# Reading the interface of a minibinder for ribosomal protein bL9

The target is large ribosomal subunit protein bL9 from Candidatus Wolfebacteria.

Target sequence: MRIILLREIKGLGNKFDIKQVKDGYARNFLIPQGLAKIATEQTIKELEAQKAAWSKEEQEIKNKLETLAEELSGQEFKFTLKTGKKGEIFGSVTRDDIKNKLSMPNIEVNLERPIKTLGEHQVEIDLGKEMKALIRIIIEPLQP

Starting binder sequence: SDEEEMKRLFKELLKLYEEFKKAKSDEEARRLAKIMEKILKKMLAILRRTGKKTYNQVVLEYQVVHAITPYIGQ

Structure prediction before any mutation:
Amino acid sequence: MRIILLREIKGLGNKFDIKQVKDGYARNFLIPQGLAKIATEQTIKELEAQKAAWSKEEQEIKNKLETLAEELSGQEFKFTLKTGKKGEIFGSVTRDDIKNKLSMPNIEVNLERPIKTLGEHQVEIDLGKEMKALIRIIIEPLQP
Amino acid sequence: SDEEEMKRLFKELLKLYEEFKKAKSDEEARRLAKIMEKILKKMLAILRRTGKKTYNQVVLEYQVVHAITPYIGQ
């Protein structure tokens, strides 16, 4: 009997492998326990279609995120800090301030310490699983 | 509206993703992954229909896809 494995089984094969096994082993052990299903032309095609559909969705999401990372890298994100009469700077821009500005609470901002100087700063953000963006932070004095 | 439904799905998906990261057994992770897959497909369908994206939605979708891929097809 040909079967499709629904999980990895040591000594038999990996998840989604198609294996030839004895009918009694399949009928009395593998299938009743949900470890395999009968491999027919129809079940094999359904499995292949499911894998292809998921792979397509995964690639579409990755492409959208790459486009987003490029858009973020093309934008400036402005903050203001109060200044004193002698040019002293009050306050700072933190990792959390950046997350809030981007409305992205689930990212990591690669910033060792809060930014306390005016002007342009480049900050790397981690969007997840090796996807990063380099954004431009512009810090201006509160008074234009 | 599609915007309100997307906001609802995003909140639910985020909640499930946090639970998934804390799952203590393969059975619990597998159960959560099935639910998350269904929600993700609904969100993707709305995105395809409306063409609207937010940074949060794209980032969460990416994180979820990578987390649940080992459980897909079960």

Every structure and every effect on binding described here is a computational prediction rather than a measurement.

## Binder helix 2 and target W54

Is predicted binding lost with E to F at position 37 of the starting binder, the first parent sequence?

Result: Yes, predicted binding declines. Binder E37, in helix 2, only grazes target W54. A ring might seem a natural partner for tryptophan, but the mutant cannot be placed reliably on the target, so its contacts offer no explanation.

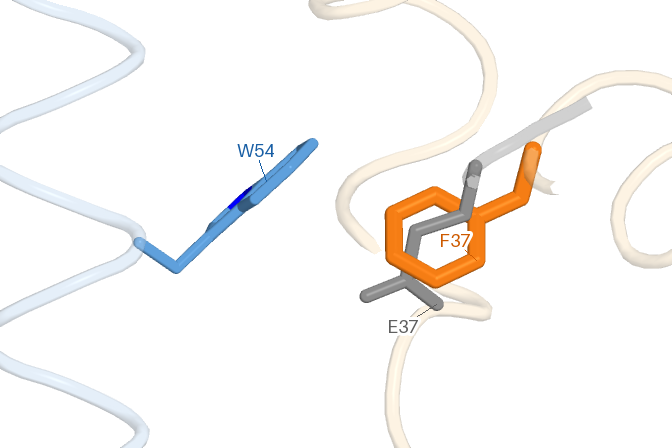
E to F at binder position 37 beside target W54, with the old side chain gray, the new one orange and the target's residues blue. Each close-up shows one of several predicted models, with close polar atoms joined by dashes; the discussion ignores those that don't recur across predictions.

Which better describes the mutant with K to R at position 41: a stronger predicted binder than the parent sequence, or a weaker one?

Result: Neither; it is predicted to bind equivalently. Binder K41, in helix 2, has no consistent partner. Arginine keeps the charge and just brushes target W54 and E57, while binder Q74 loses contact with target K15. The parent sequence stays.

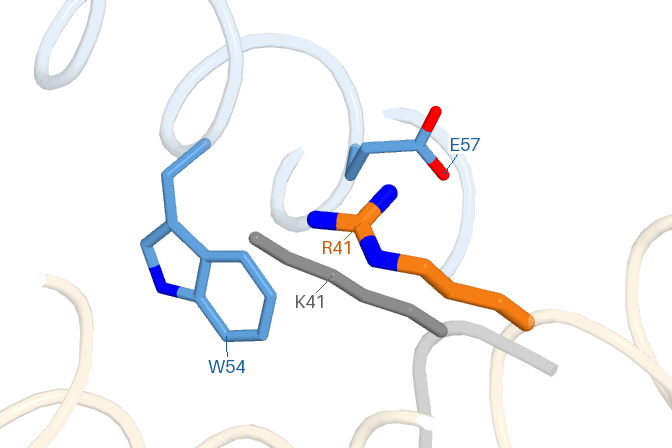
K to R at binder position 41, with target W54 and E57.

Is predicted binding stronger or weaker with L to H at position 40 together with Q to Y at position 63?

Result: Weaker, by prediction. Binder L40, in helix 2, rests against target W54, and binder Q63, in helix 3, hydrogen-bonds to the backbone of target N106. The mutant has no dependable placement, and either substitution could be responsible.

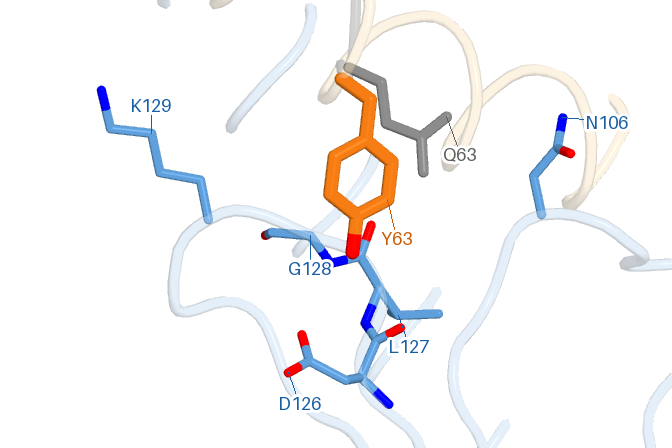
Q to Y at binder position 63, overlaid on the parent's pose, with target N106, D126, L127, G128 and K129.

## The target's N106 loop and long helix

Is Q to M at position 63, on its own, tolerated without loss of predicted affinity?

Result: No, predicted affinity is lost. The mutant's binding mode is uncertain, but methionine lacks the amide that bonds to the backbone of target N106, suggesting that similar length is not enough here.

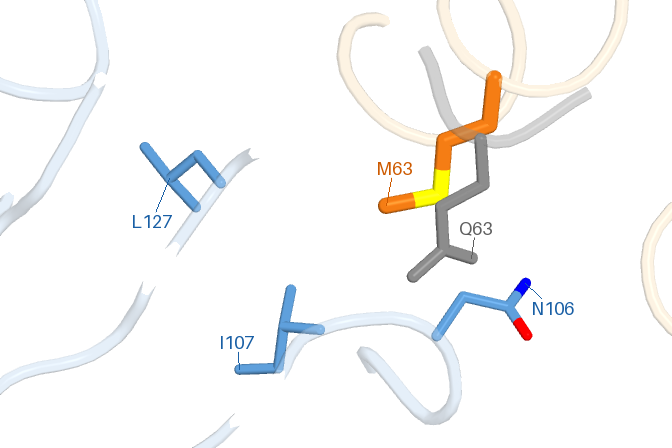
Q to M at binder position 63, with target N106, I107 and L127.

How is the mutant with V to W at position 58 expected to bind, compared with the parent sequence?

Result: It is expected to bind more weakly. Binder V58, in helix 3, nestles against target K64 and L65. No convincing complex emerges with tryptophan, which may be too large for that space.

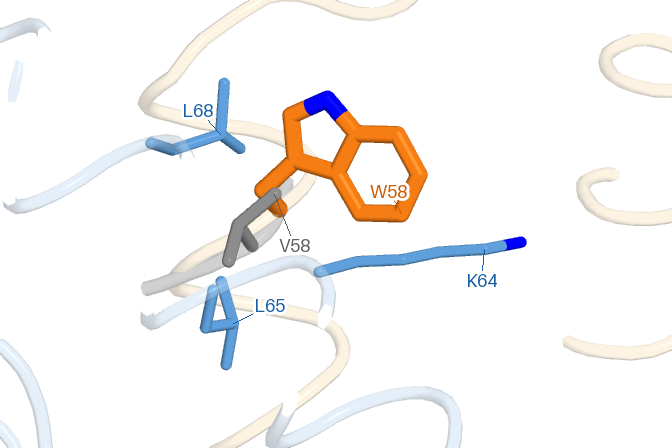
V to W at binder position 58, with target K64, L65 and L68.

Is modelled binding lost with L to K at position 14?

Result: Yes, modelled binding declines. Binder L14, in helix 1, makes only glancing contact with target N106, and the mutant's placement is unreliable. Leucine may help hold the binder's helices together, a role that would suit a charged side chain poorly.

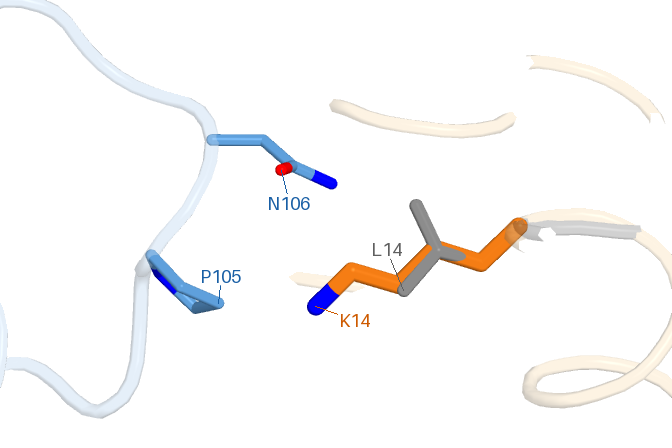
L to K at binder position 14, overlaid on the parent's pose, with target P105 and N106.

Does L to D at position 60 make a stronger predicted binder than the parent sequence, or a weaker one?

Result: A weaker predicted binder. Binder L60 lightly touches target N106, and the mutant finds no clear seat on the target. Aspartate is charged and a poor helix former, so it may unsettle helix 3.

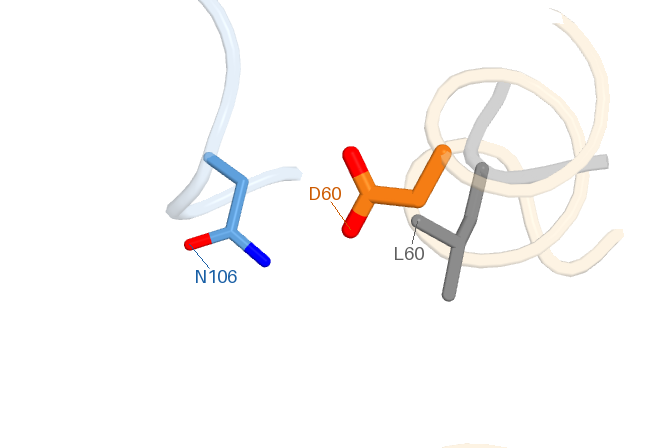
L to D at binder position 60, with target N106.

Which word fits predicted binding with R to N at position 48: stronger or weaker?

Result: Weaker, as modelled. Binder R48, in helix 2, just reaches target E57. The mutant's contacts are uncertain, but short, neutral asparagine plausibly gives up an attraction to this acidic stretch of the target's helix.

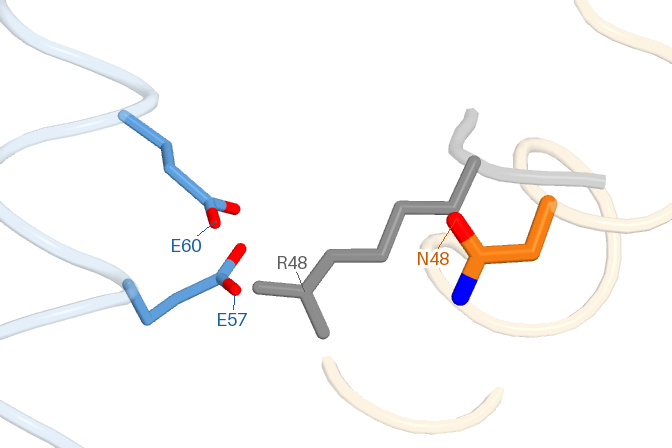
R to N at binder position 48, with target E57 and E60.

Is N to L at position 56 tolerated without loss of computed affinity?

Result: No, computed affinity drops. Binder N56, early in helix 3, hydrogen-bonds to the backbone of target S103. A leucine side chain cannot do this, which may be why the mutant lacks a well-defined placement.

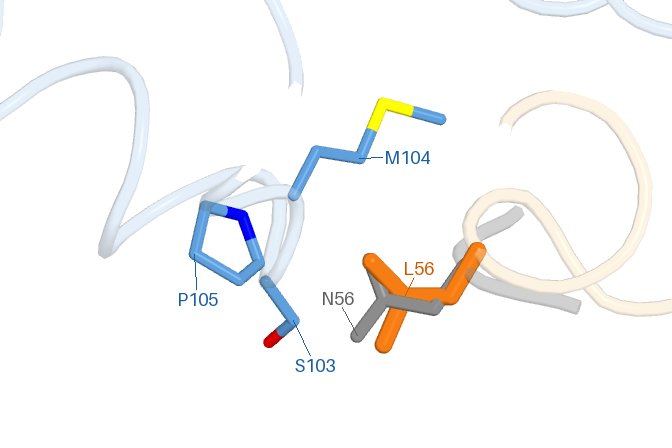
N to L at binder position 56, overlaid on the parent's pose, with target S103, M104 and P105.

How does predicted binding with L to Q at position 14 compare with that of the parent sequence?

Result: The mutant is predicted to bind more weakly, again without a trustworthy complex. Since neutral glutamine also fares poorly, the loss of leucine's hydrophobic character is a likelier cause than charge. The faint contact with target N106 explains little.

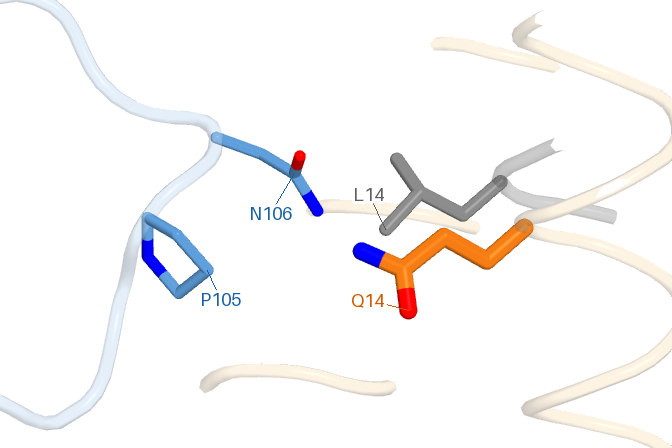
L to Q at binder position 14, with target P105 and N106.

## The surface around target W54 and E58

Is predicted binding lost with L to F at position 40?

Result: No, predicted binding is preserved. Phenylalanine keeps leucine's contact with target W54 and also reaches target I61. The larger hydrophobic side chain fits but brings no clear advantage, so the starting binder remains the parent sequence.

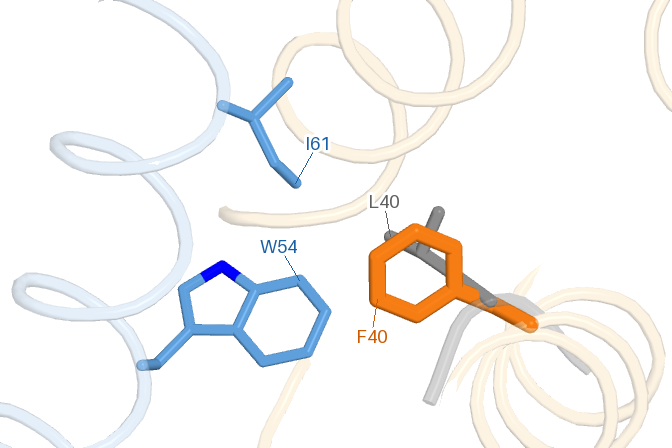
L to F at binder position 40, with target W54 and I61.

Is the mutant combining L to A at position 44 and I to L at position 72 a stronger or a weaker predicted binder than the parent sequence?

Result: A weaker one, by prediction. Binder L44, in helix 2, lies against target E57, and binder I72, in the tail, against target W54. Shortening one and reshaping the other could loosen the fit, but the complex is uncertain and the effects cannot be separated.

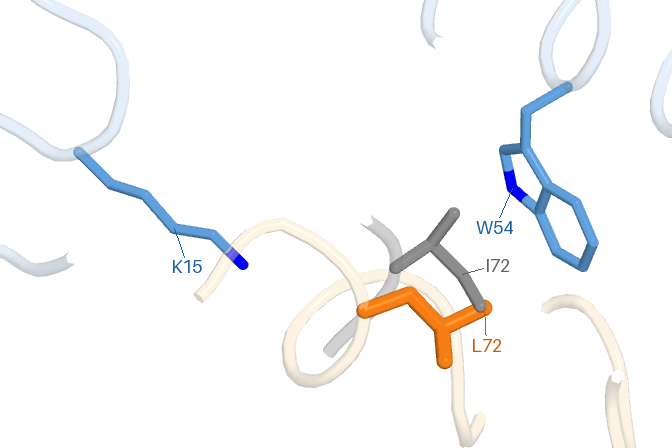
I to L at binder position 72, overlaid on the parent's pose, with target K15 and W54.

Is modelled binding stronger or weaker with H to Q at position 66?

Result: Stronger, as modelled. Binder H66, in helix 3, leans on target K129, whereas glutamine hydrogen-bonds to target E58. Binder Q63 also gains a bond to the backbone of target L127. The flexible amide may help the helix settle, and this mutant becomes the parent sequence.

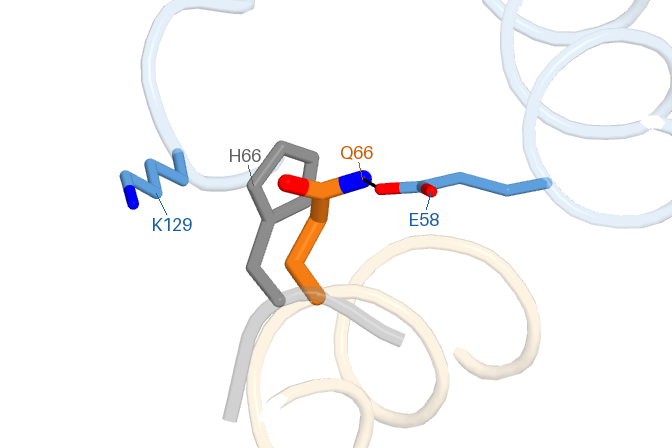
H to Q at binder position 66, with target E58 and K129.

## The rim and the start of binder helix 3

Is K to A at position 53 tolerated without loss of predicted affinity?

Result: Yes, and predicted affinity even improves. Binder K53, in the loop before helix 3, skims target K64, while alanine makes no lasting contact. Removing a positive charge probably eases repulsion between the lysines. Elsewhere, binder R48 gains a salt bridge with target E60, and binder Q63 loses a hydrogen bond to target N106. The substitution is carried forward.

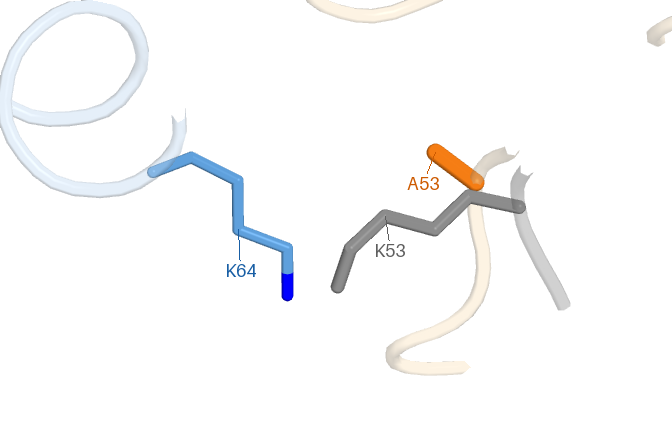
K to A at binder position 53, with target K64.

How is the mutant with D to E at position 26 expected to bind, relative to the parent sequence?

Result: It is expected to bind about as well. Binder D26, in helix 2, forms a salt bridge with target R7 that the longer glutamate does not maintain. That pairing apparently contributes little, and the parent sequence is unchanged.

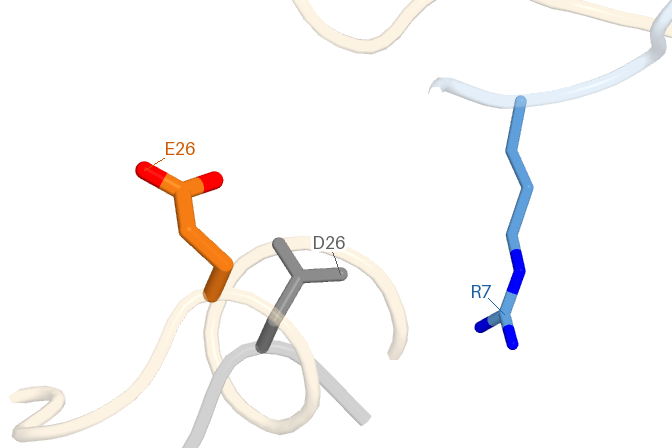
D to E at binder position 26, with target R7.

Is predicted binding lost with Y to I at position 55?

Result: No, predicted binding improves. Binder Y55, in helix 3, sits on target L68, L72 and M104 and hydrogen-bonds to target E71 and Q75. Isoleucine gives up those bonds but keeps the hydrophobic contacts, and the backbone of binder G51 gains a hydrogen bond to target K64. A smaller side chain may let the adjoining loop approach. The substitution is kept.

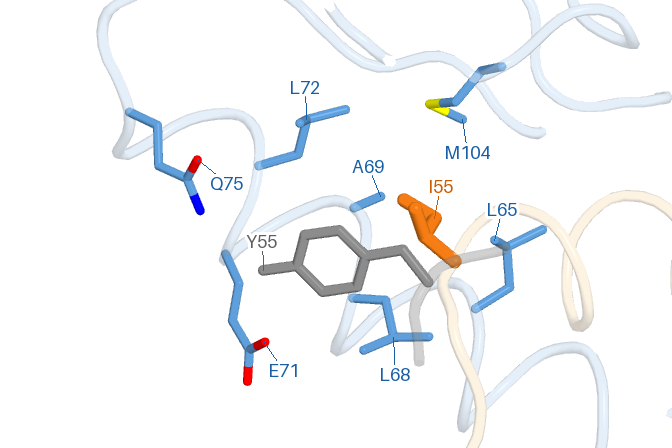
Y to I at binder position 55, with target L65, L68, A69, E71, L72, Q75 and M104.

Does N to Q at position 56 give a stronger predicted binder than the parent sequence, or a weaker one?

Result: A stronger predicted binder. In the current parent sequence, binder N56 rests on target M104. Glutamine instead hydrogen-bonds to the backbone of target L102 and lies against target S103. Given leucine's earlier result, an amide with extra reach seems to suit this site.

Binder R30 and V59 gain contacts with target R7 and M104, respectively, while binder R48 and V65 lose their packing against target E60 and I61. This mutant becomes the parent sequence.

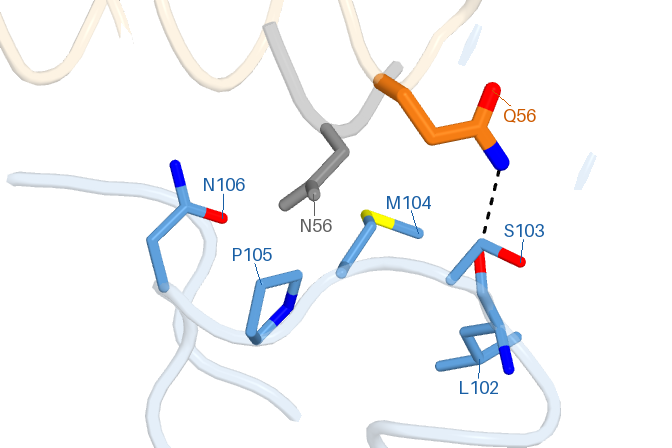
N to Q at binder position 56, with target L102, S103, M104, P105 and N106.

## The target helix from W54 to I61

Are E to M at position 61 and I to R at position 72 tolerated together without loss of predicted affinity?

Result: Yes, and predicted affinity rises. Binder M61, in helix 3, meets target I61 as glutamate does, but offers it a nonpolar partner. Binder R72 retains isoleucine's contact with target W54 and its backbone hydrogen bond to target K15, and adds a salt bridge with target E57.

Binder K41 also pairs with target E57 as binder R48 lets go of it, and binder V65 regains target I61. Binder R30 and E37 stop packing against target R7 and W54, respectively. Both substitutions are carried forward, though neither can be credited alone.

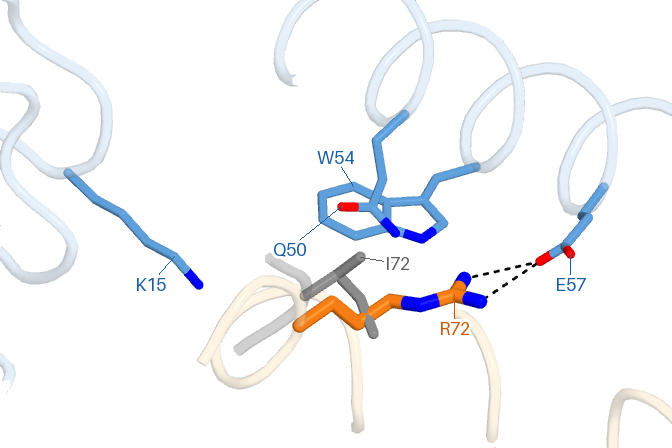
I to R at binder position 72, with target K15, Q50, W54 and E57.

Which word fits predicted binding with E to V at position 37: stronger or weaker?

Result: Weaker, by prediction. Valine loses glutamate's slight touch on target W54. Farther away, binder E18 loses its hydrogen bond to target N106, and binder I55 its contact with target M104. Since phenylalanine also fares poorly, this position may prefer a polar or acidic residue, though local contacts do not show why. The substitution is dropped.

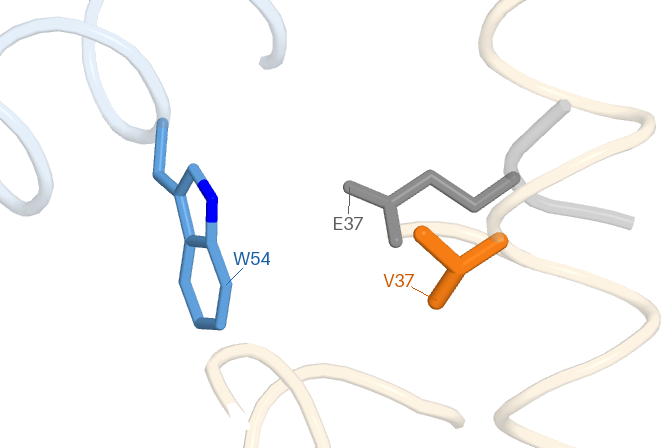
E to V at binder position 37, with target W54.

## The whole interface

The best design in the series combines K to A at position 53, Y to I at 55, N to Q at 56, E to M at 61, H to Q at 66 and I to R at 72. Its predicted binding ranks far above the starting binder's, and its interface is modelled with confidence.

Final binder sequence: SDEEEMKRLFKELLKLYEEFKKAKSDEEARRLAKIMEKILKKMLAILRRTGKATIQQVVLMYQVVQAITPYRGQ

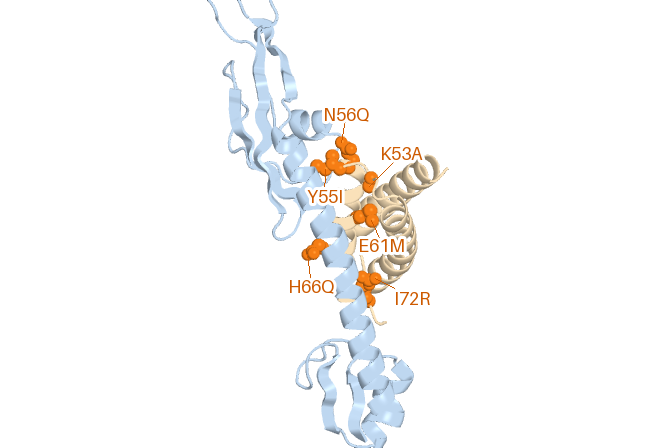
The whole final complex, with the target pale blue, the binder pale orange and side chains that differ from the start as orange spheres.

The predictions favor an interface carried by the hydrophobic face of binder helix 3. Compact side chains at binder positions 55, 58 and 59 cover target L65, L68, L72, M104 and L127, while binder M61 and V65 meet target I61. Binder Y62, never varied here, spans the target's helix and the region around target K129.

Along the target's exposed backbone from L102 to N106, and at target L127, they favor amides, with glutamine at binder positions 56 and 63. Glutamine is also preferred to histidine at binder position 66, although in the final complex it rests on target K129 rather than bonding to target E58. Charge is best matched locally: binder K41, R48 and R72 face target E57 and E60, while small, neutral binder A53 suits the neighborhood of target K64.

The predictions argue against great bulk at binder position 58, nonpolar replacements at 37, 56 or 63, polar replacements at 14, aspartate at 60 and asparagine at 48. Even residues that scarcely meet the target deserve care, since changing several of them lowers predicted binding.